Mutating a minibinder against HypA

The target is the bacterial hydrogenase maturation nickel metallochaperone HypA.

Target sequence: MHELSIAHEIVETVRRYLPTGETKPVKRVSLRVGALNRLTPDSLRFCFEAASRGTVVEGAKLDIEETSGDEIRVVEFDLDDRSFP

Starting binder sequence: LNTLRIRPEKDENGTIIVRLTRPGKIEFSDTFEIPGIEVTIELNNEGEDVAIIRISVKKKGISEDEVIEIIRPLIAIVRSIFRYLAKLAQ

Folding the sequences together gives this model.
Amino acid sequence: MHELSIAHEIVETVRRYLPTGETKPVKRVSLRVGALNRLTPDSLRFCFEAASRGTVVEGAKLDIEETSGDEIRVVEFDLDDRSFP
Amino acid sequence: LNTLRIRPEKDENGTIIVRLTRPGKIEFSDTFEIPGIEVTIELNNEGEDVAIIRISVKKKGISEDEVIEIIRPLIAIVRSIFRYLAKLAQ
């Protein structure tokens, strides 16, 4: 499934920057998707929720900016990182 | 507002750059290097609160996975510094 495979890649791209033991620190992932990929944004959001379960990305909102090219890129992600444990 | 934003990118020379930003102001600046790999970490508080991790890998053929293994603990260190500084500002 095209959107599911891309969703797994997005989750992996973000989680590579973080240690594995954190409890759901990622709150938002910003994605740029070129229109030439012919992705369905609602399907991608659904697949992203599924792919993120059990990871540090679980529960994160996926923000999608559609562009004209063939790009698929994670632009930024936000952590809720304000507390000192 | 205490959301930490992380923007991974590459510059035009292939240097990997990770920008970590947060709302608010932190007055802190530090730069250091790690032997064997040219790494610069700059914490800059002019204007917006920004930490910039720049990694210029001197070894040819190093994979992206190897670069991420270097970046991940550096990100963790910067996050700890930001959390500590934010606590002091309270």

All structures and changes in binding described here are computational predictions, not experimental observations.

Step 1. The starting binder is the first template, the design to which mutations are made and with which they are compared. What does Ile68Lys, in its first helix, do?

Result: It is predicted to impair binding and is dropped. The isoleucine rests against target Arg16 and Tyr17, whereas the lysine variant cannot be placed reliably on HypA. A likely reason is that lysine brings a positive charge up to the already positive Arg16.

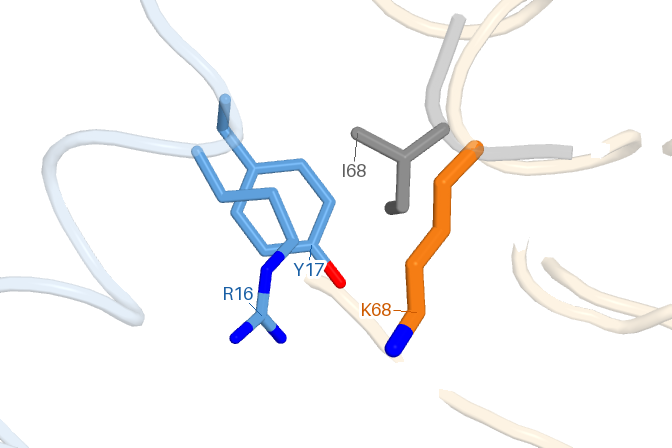
Ile68Lys beside target Arg16 and Tyr17, with the old side chain in gray, the new one in orange and target residues in blue. Each close-up shows one of several predicted models, with close polar atoms joined by dashes; a bond that most other predictions lack is treated as absent in the text.

Step 2. How does Arg7Leu, in the binder's first strand, compare with the template?

Result: It ranks far worse, so Arg7 stays. The arginine lies against target Glu76 and forms a salt bridge with it. Leucine offers that carboxylate no opposite charge, which may be why no dependable complex emerges.

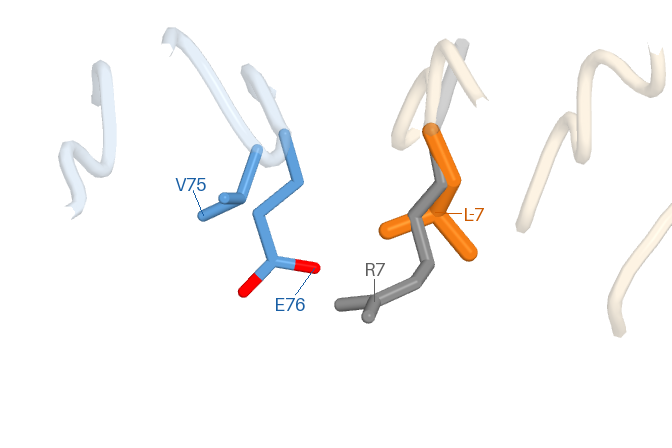
Arg7Leu with target Val75 and Glu76.

Step 3. What follows from Ile75Leu in the binder's first helix?

Result: The variant scores below the template and is set aside. Ile75 contacts target Tyr17, and with leucine the binder's position becomes uncertain. The two side chains are equally large and both hydrophobic, so the fit against the tyrosine probably depends on where they branch.

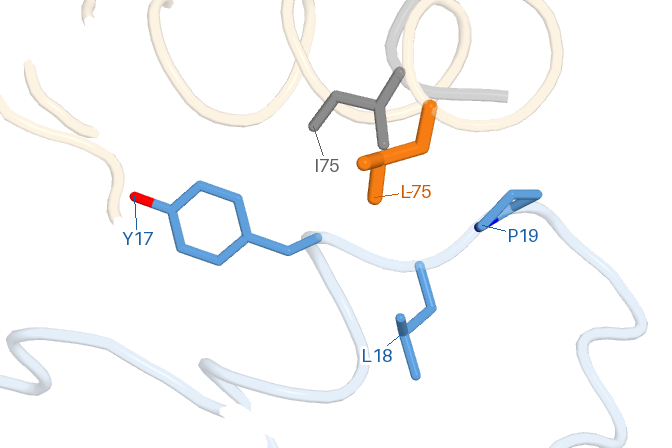
Ile75Leu near target Tyr17, Leu18 and Pro19.

Step 4. What happens when Leu4Lys, Arg5Glu and Ile6Tyr enter the binder's first strand together?

Result: The predicted effect is strongly negative, and none is kept. In the template, Leu4 and Ile6 form backbone hydrogen bonds with target Leu79 and Phe77, respectively, and also nestle against those residues. Binder Arg5 makes salt bridges to target Glu76 and Asp78. The variant has no trustworthy bound structure. Glutamate could repel those acids, and lysine or the bulky tyrosine could disturb the nonpolar fit, but their shares cannot be separated.

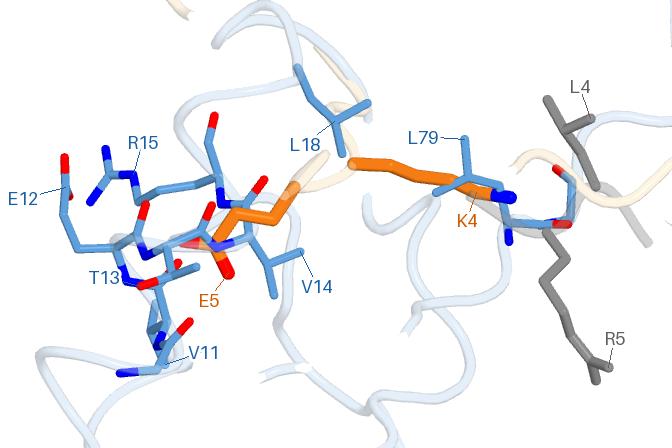
Arg5Glu and Leu4Lys, with the variant laid onto the earlier design's pose, among target residues including Arg15, Leu18, Leu79 and Asp80.

Step 5. What does Leu4His do on its own?

Result: It scores far below the template and is discarded. Leu4 touches target Leu79 and Asp81, while the histidine variant's contacts cannot be assigned with confidence. Histidine could in principle make the same backbone hydrogen bond, so the outcome suggests that the aliphatic side chain itself matters.

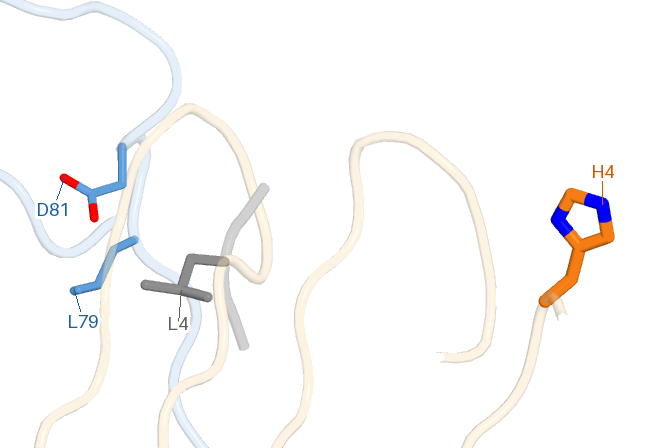
Leu4His, with the variant laid onto the earlier design's pose, beside target Leu79 and Asp81.

Step 6. How does the binder respond to Arg72Glu in its first helix?

Result: The mutation is predicted to impair binding severely, and the template stands. Arg72 hydrogen-bonds to the backbone of target Arg16 and leans on target Leu18. With glutamate, no clear binding arrangement is found. Its side chain is shorter and cannot donate a hydrogen bond to a backbone carbonyl, which plausibly explains the loss.

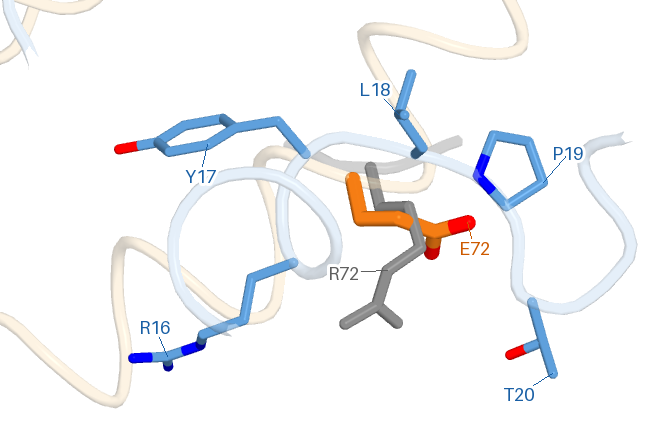
Arg72Glu alongside the target stretch from Arg16 to Thr20.

Step 7. What is the combined effect of Leu4Ala, Arg7Ser and Tyr84Phe?

Result: The variant ranks far worse and is not retained. Its placement on HypA is unresolved. Alanine removes most of the side chain that met target Leu79, and serine cannot replace the salt bridge to target Glu76. Binder Tyr84, in the first helix, has no lasting target contact to lose. The strand mutations are the likelier causes, though neither is isolated here.

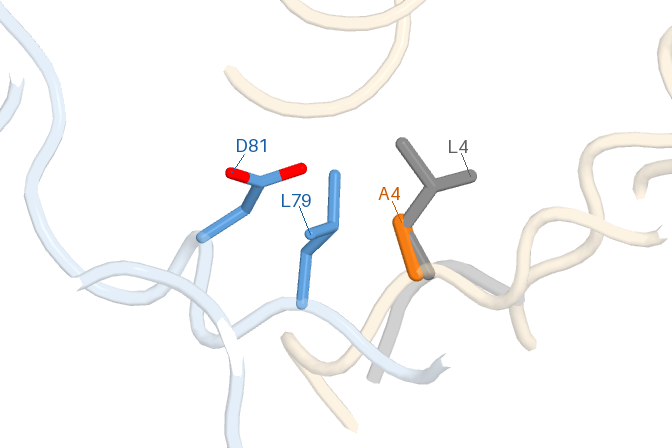
Leu4Ala with target Leu79 and Asp81.

Step 8. How do Leu4Arg, Arg7Lys and Arg72Leu fare together?

Result: They score far below the template, which is unchanged. The modelled complex is too uncertain to show new contacts. Arginine puts a charge where leucine met target Leu79, lysine keeps the charge facing target Glu76 but alters its reach, and Leu72 lacks a side-chain donor for the backbone of target Arg16. Any of these could contribute, so whether lysine alone would serve at position 7 stays open.

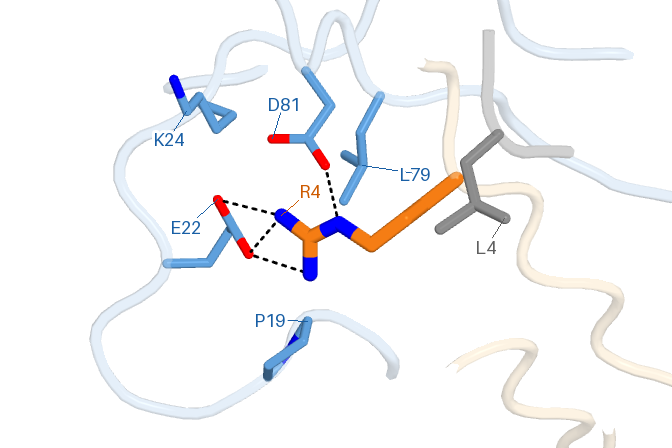
Leu4Arg with target Pro19, Glu22, Lys24, Leu79 and Asp81.

Step 9. What comes of Lys60Leu, in a binder loop?

Result: It is predicted to improve binding and becomes part of the template. Neither lysine nor leucine keeps up a contact with HypA here, so the contacts do not explain the gain.

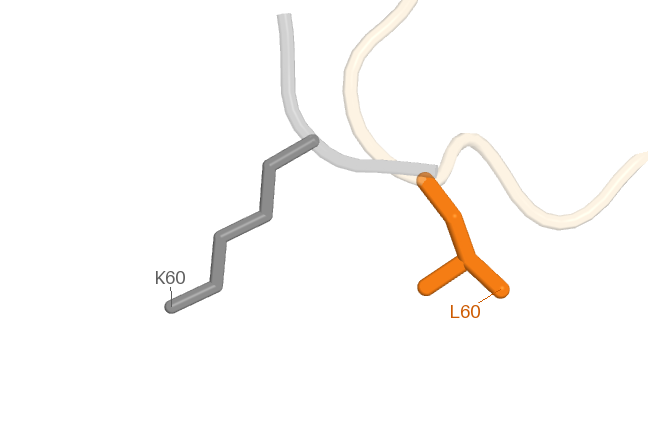
Lys60Leu, with the old binder laid onto the new pose and no target residue close enough to be drawn.

Step 10. What does Leu1Gln, at the binder's amino terminus, change?

Result: The predicted effect is neutral, and Leu1 remains. Neither the nonpolar leucine nor the polar glutamine engages the target consistently, which fits the lack of change.

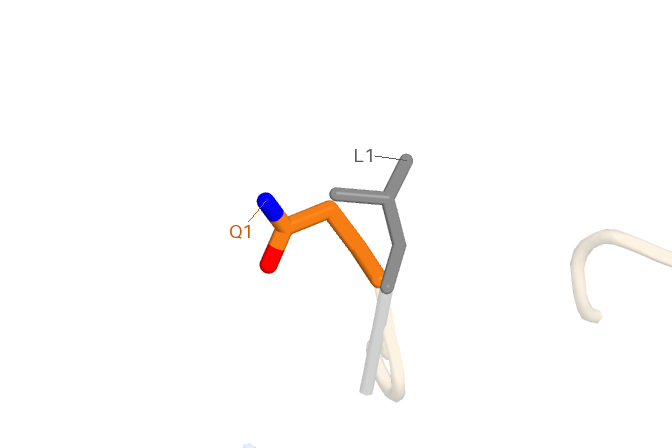
Leu1Gln, with no target residue near enough to show.

Step 11. How does Arg83Glu, a charge reversal in the binder's first helix, compare?

Result: It ranks about level with the template and is not adopted. Arginine forms a salt bridge with target Asp81, while glutamate gives that up and sits against target Phe84. The new contact may offset the lost one in this template.

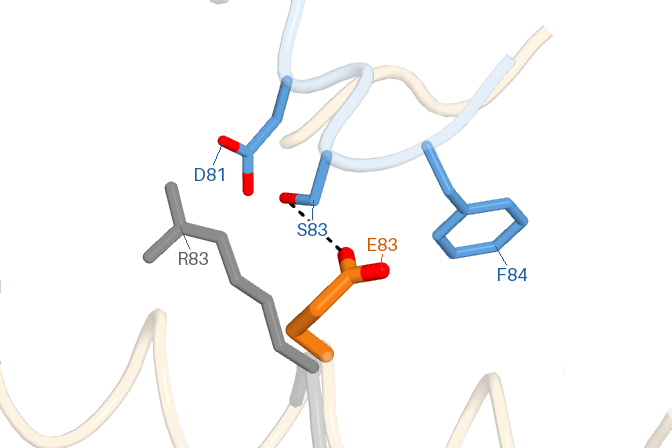
Arg83Glu with target Asp81, Ser83 and Phe84.

Step 12. What is the effect of Leu43Arg in the binder's fourth strand?

Result: The variant scores above the template and replaces it. Position 43 has no persistent contact with HypA before or after, and elsewhere binder Asp65 loses its salt bridge to target Arg16. The contacts leave the improvement unexplained, though they suggest that this bridge is dispensable.

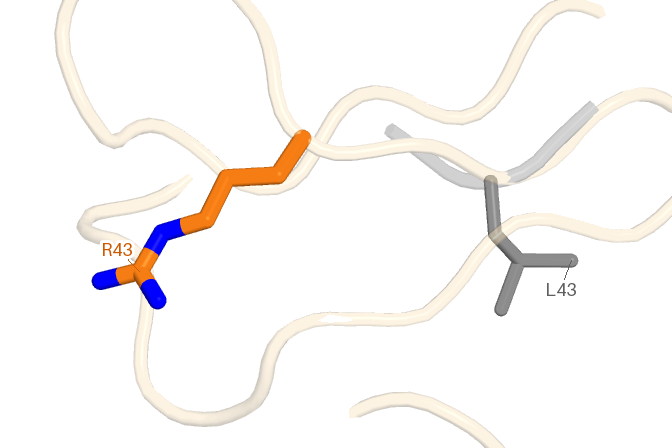
Leu43Arg, with the old binder laid onto the new pose and no target residue within drawing range.

Step 13. What happens with Arg5Lys in the binder's first strand?

Result: Predicted binding is essentially unchanged, and the template keeps Arg5. Lysine reproduces the salt bridges to target Glu76 and Asp78, still lies against Glu76, and likewise sits near the positive target Arg28. A long, positively charged side chain of either kind seems to suffice.

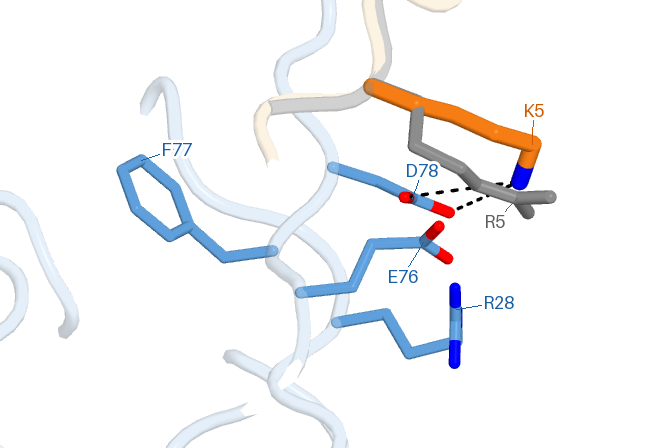
Arg5Lys with target Arg28, Glu76, Phe77 and Asp78.

Step 14. How does Asn2Asp, in the loop before the binder's first strand, fare?

Result: The predicted effect is positive, and Asp2 is carried forward. Both residues make a backbone hydrogen bond with target Asp81 and touch target Arg82. A negative charge near that arginine may help, although no new salt bridge appears.

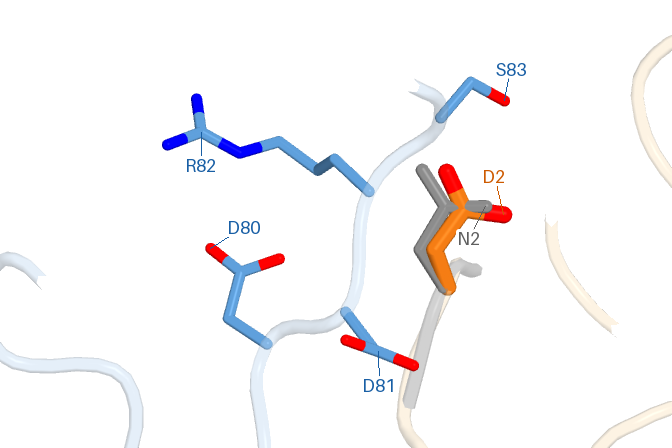
Asn2Asp beside target Asp80, Asp81, Arg82 and Ser83.

Step 15. What does Arg83Glu do now that the template also carries Leu43Arg and Asn2Asp?

Result: This time it ranks worse, so Arg83 stays. The arginine pairs with target Asp81 and here also contacts target Phe84, whereas glutamate holds on to neither. Binder Ile6 and Arg79 both lose touch with target Leu79, although binder Arg7 gains a contact with target Val75. Unlike in step 11, glutamate has no contact of its own to offset the lost bridge, which may be why the same mutation fares differently.

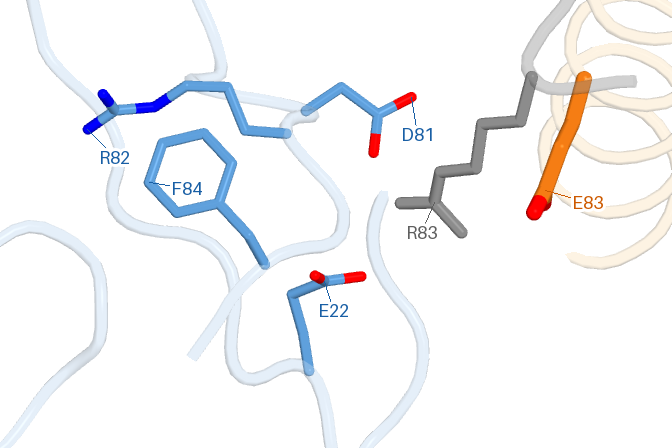
Arg83Glu with target Glu22, Asp81, Arg82 and Phe84.

Step 16. What results from combining Leu1Gln with Pro23Glu and Thr31Ser, which lie in the binder's second and third strands?

Result: The set is predicted to impair binding and is left behind. None of these positions makes steady contact with HypA in either design. Elsewhere, binder Thr3 gains a hydrogen bond to target Lys27 and binder Arg7 reaches target Val75, while binder Ile6 and Arg79 part from target Leu79. The effect seems indirect. Leu1Gln alone is neutral in step 10, which points tentatively to the other two mutations.

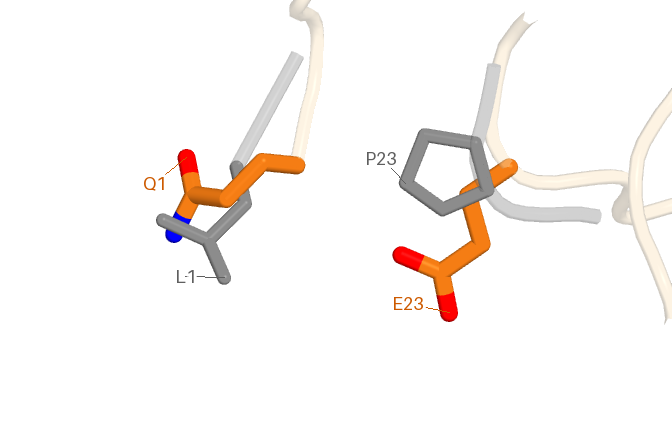
Leu1Gln and Pro23Glu, with no target residue close enough to appear.

Step 17. How does the binder respond to Ile6Val in its first strand, Glu27Asp in a loop and Ile68Asp in its first helix?

Result: The variant ranks better and becomes the template. The smaller Val6 preserves the backbone hydrogen bond to target Phe77 and the contacts with target Phe77 and Leu79. Position 27 has no regular target contact in either form. Asp68 gives up isoleucine's contact with target Tyr17 but stays against target Arg16 and adds a salt bridge to it.

Elsewhere, binder Thr3 gains a hydrogen bond to target Lys27, and binder Val18 meets target Tyr17. Binder Arg72 now rests against target Arg16 instead of hydrogen-bonding to its backbone, and binder Arg79 leaves target Leu79. Charge pairing at position 68 would fit both this gain and the loss with lysine in step 1, but no single mutation can be credited.

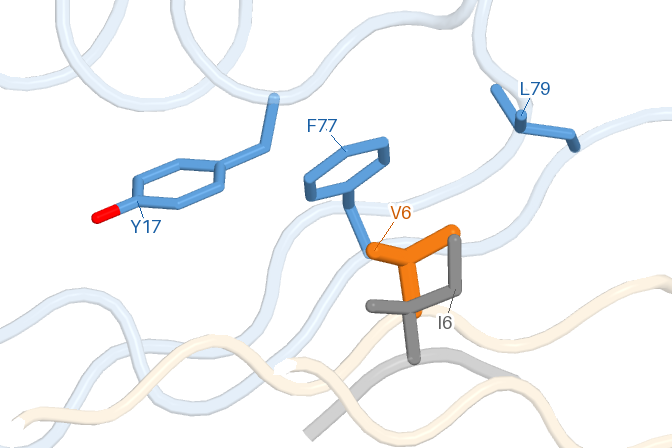
Ile6Val with target Tyr17, Phe77 and Leu79.

The design from step 17 is the best overall and ranks far better than the starting binder. It carries Asn2Asp, Ile6Val, Glu27Asp, Leu43Arg, Lys60Leu and Ile68Asp.

Final binder sequence: LDTLRVRPEKDENGTIIVRLTRPGKIDFSDTFEIPGIEVTIERNNEGEDVAIIRISVKKLGISEDEVDEIIRPLIAIVRSIFRYLAKLAQ

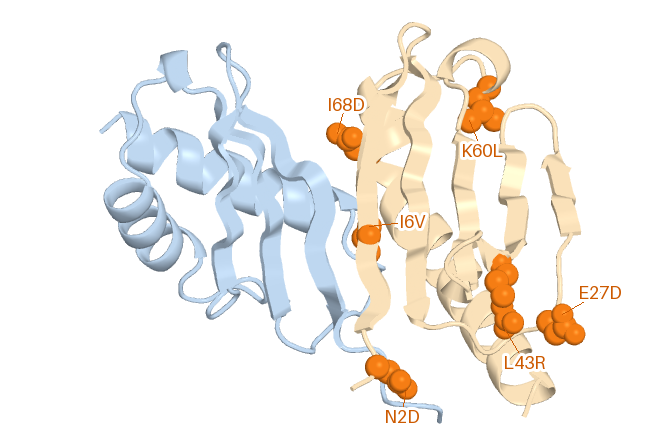
The whole final complex, with the target in pale blue, the binder in pale orange and side chains that differ from the start as orange spheres.

The predictions favor a binder that holds HypA with a strand and a helix. Along the strand and the loop before it, binder positions 2, 4 and 6 pair backbone to backbone with target Asp81, Leu79 and Phe77. The preferred side chains are aspartate at 2, leucine at 4 and a branched aliphatic residue, valine or isoleucine, at 6. Positive residues suit the target's acids: arginine or lysine at 5 for Glu76 and Asp78, and arginine at 7 for Glu76.

On the helix, the favored design sets Ile71 and Ile75 against target Tyr17, and the acidic Glu64 and Asp68 against target Arg16. Binder Arg72 lies along target Arg16 and Leu18, binder Arg79 pairs with target Glu22 and Asp81, and binder Arg83 meets target Asp81 and Phe84. Away from the interface, binder Arg43 and Leu60 are preferred for reasons the contacts do not reveal.

The predictions argue against histidine at binder position 4, leucine at 7 or 75, a positive charge at 68, and glutamate at 72 or, depending on the template, at 83. Every variant that replaces Leu4, Arg7 or Arg72, alone or in combination, ranks far worse, so these are the binder residues to preserve first.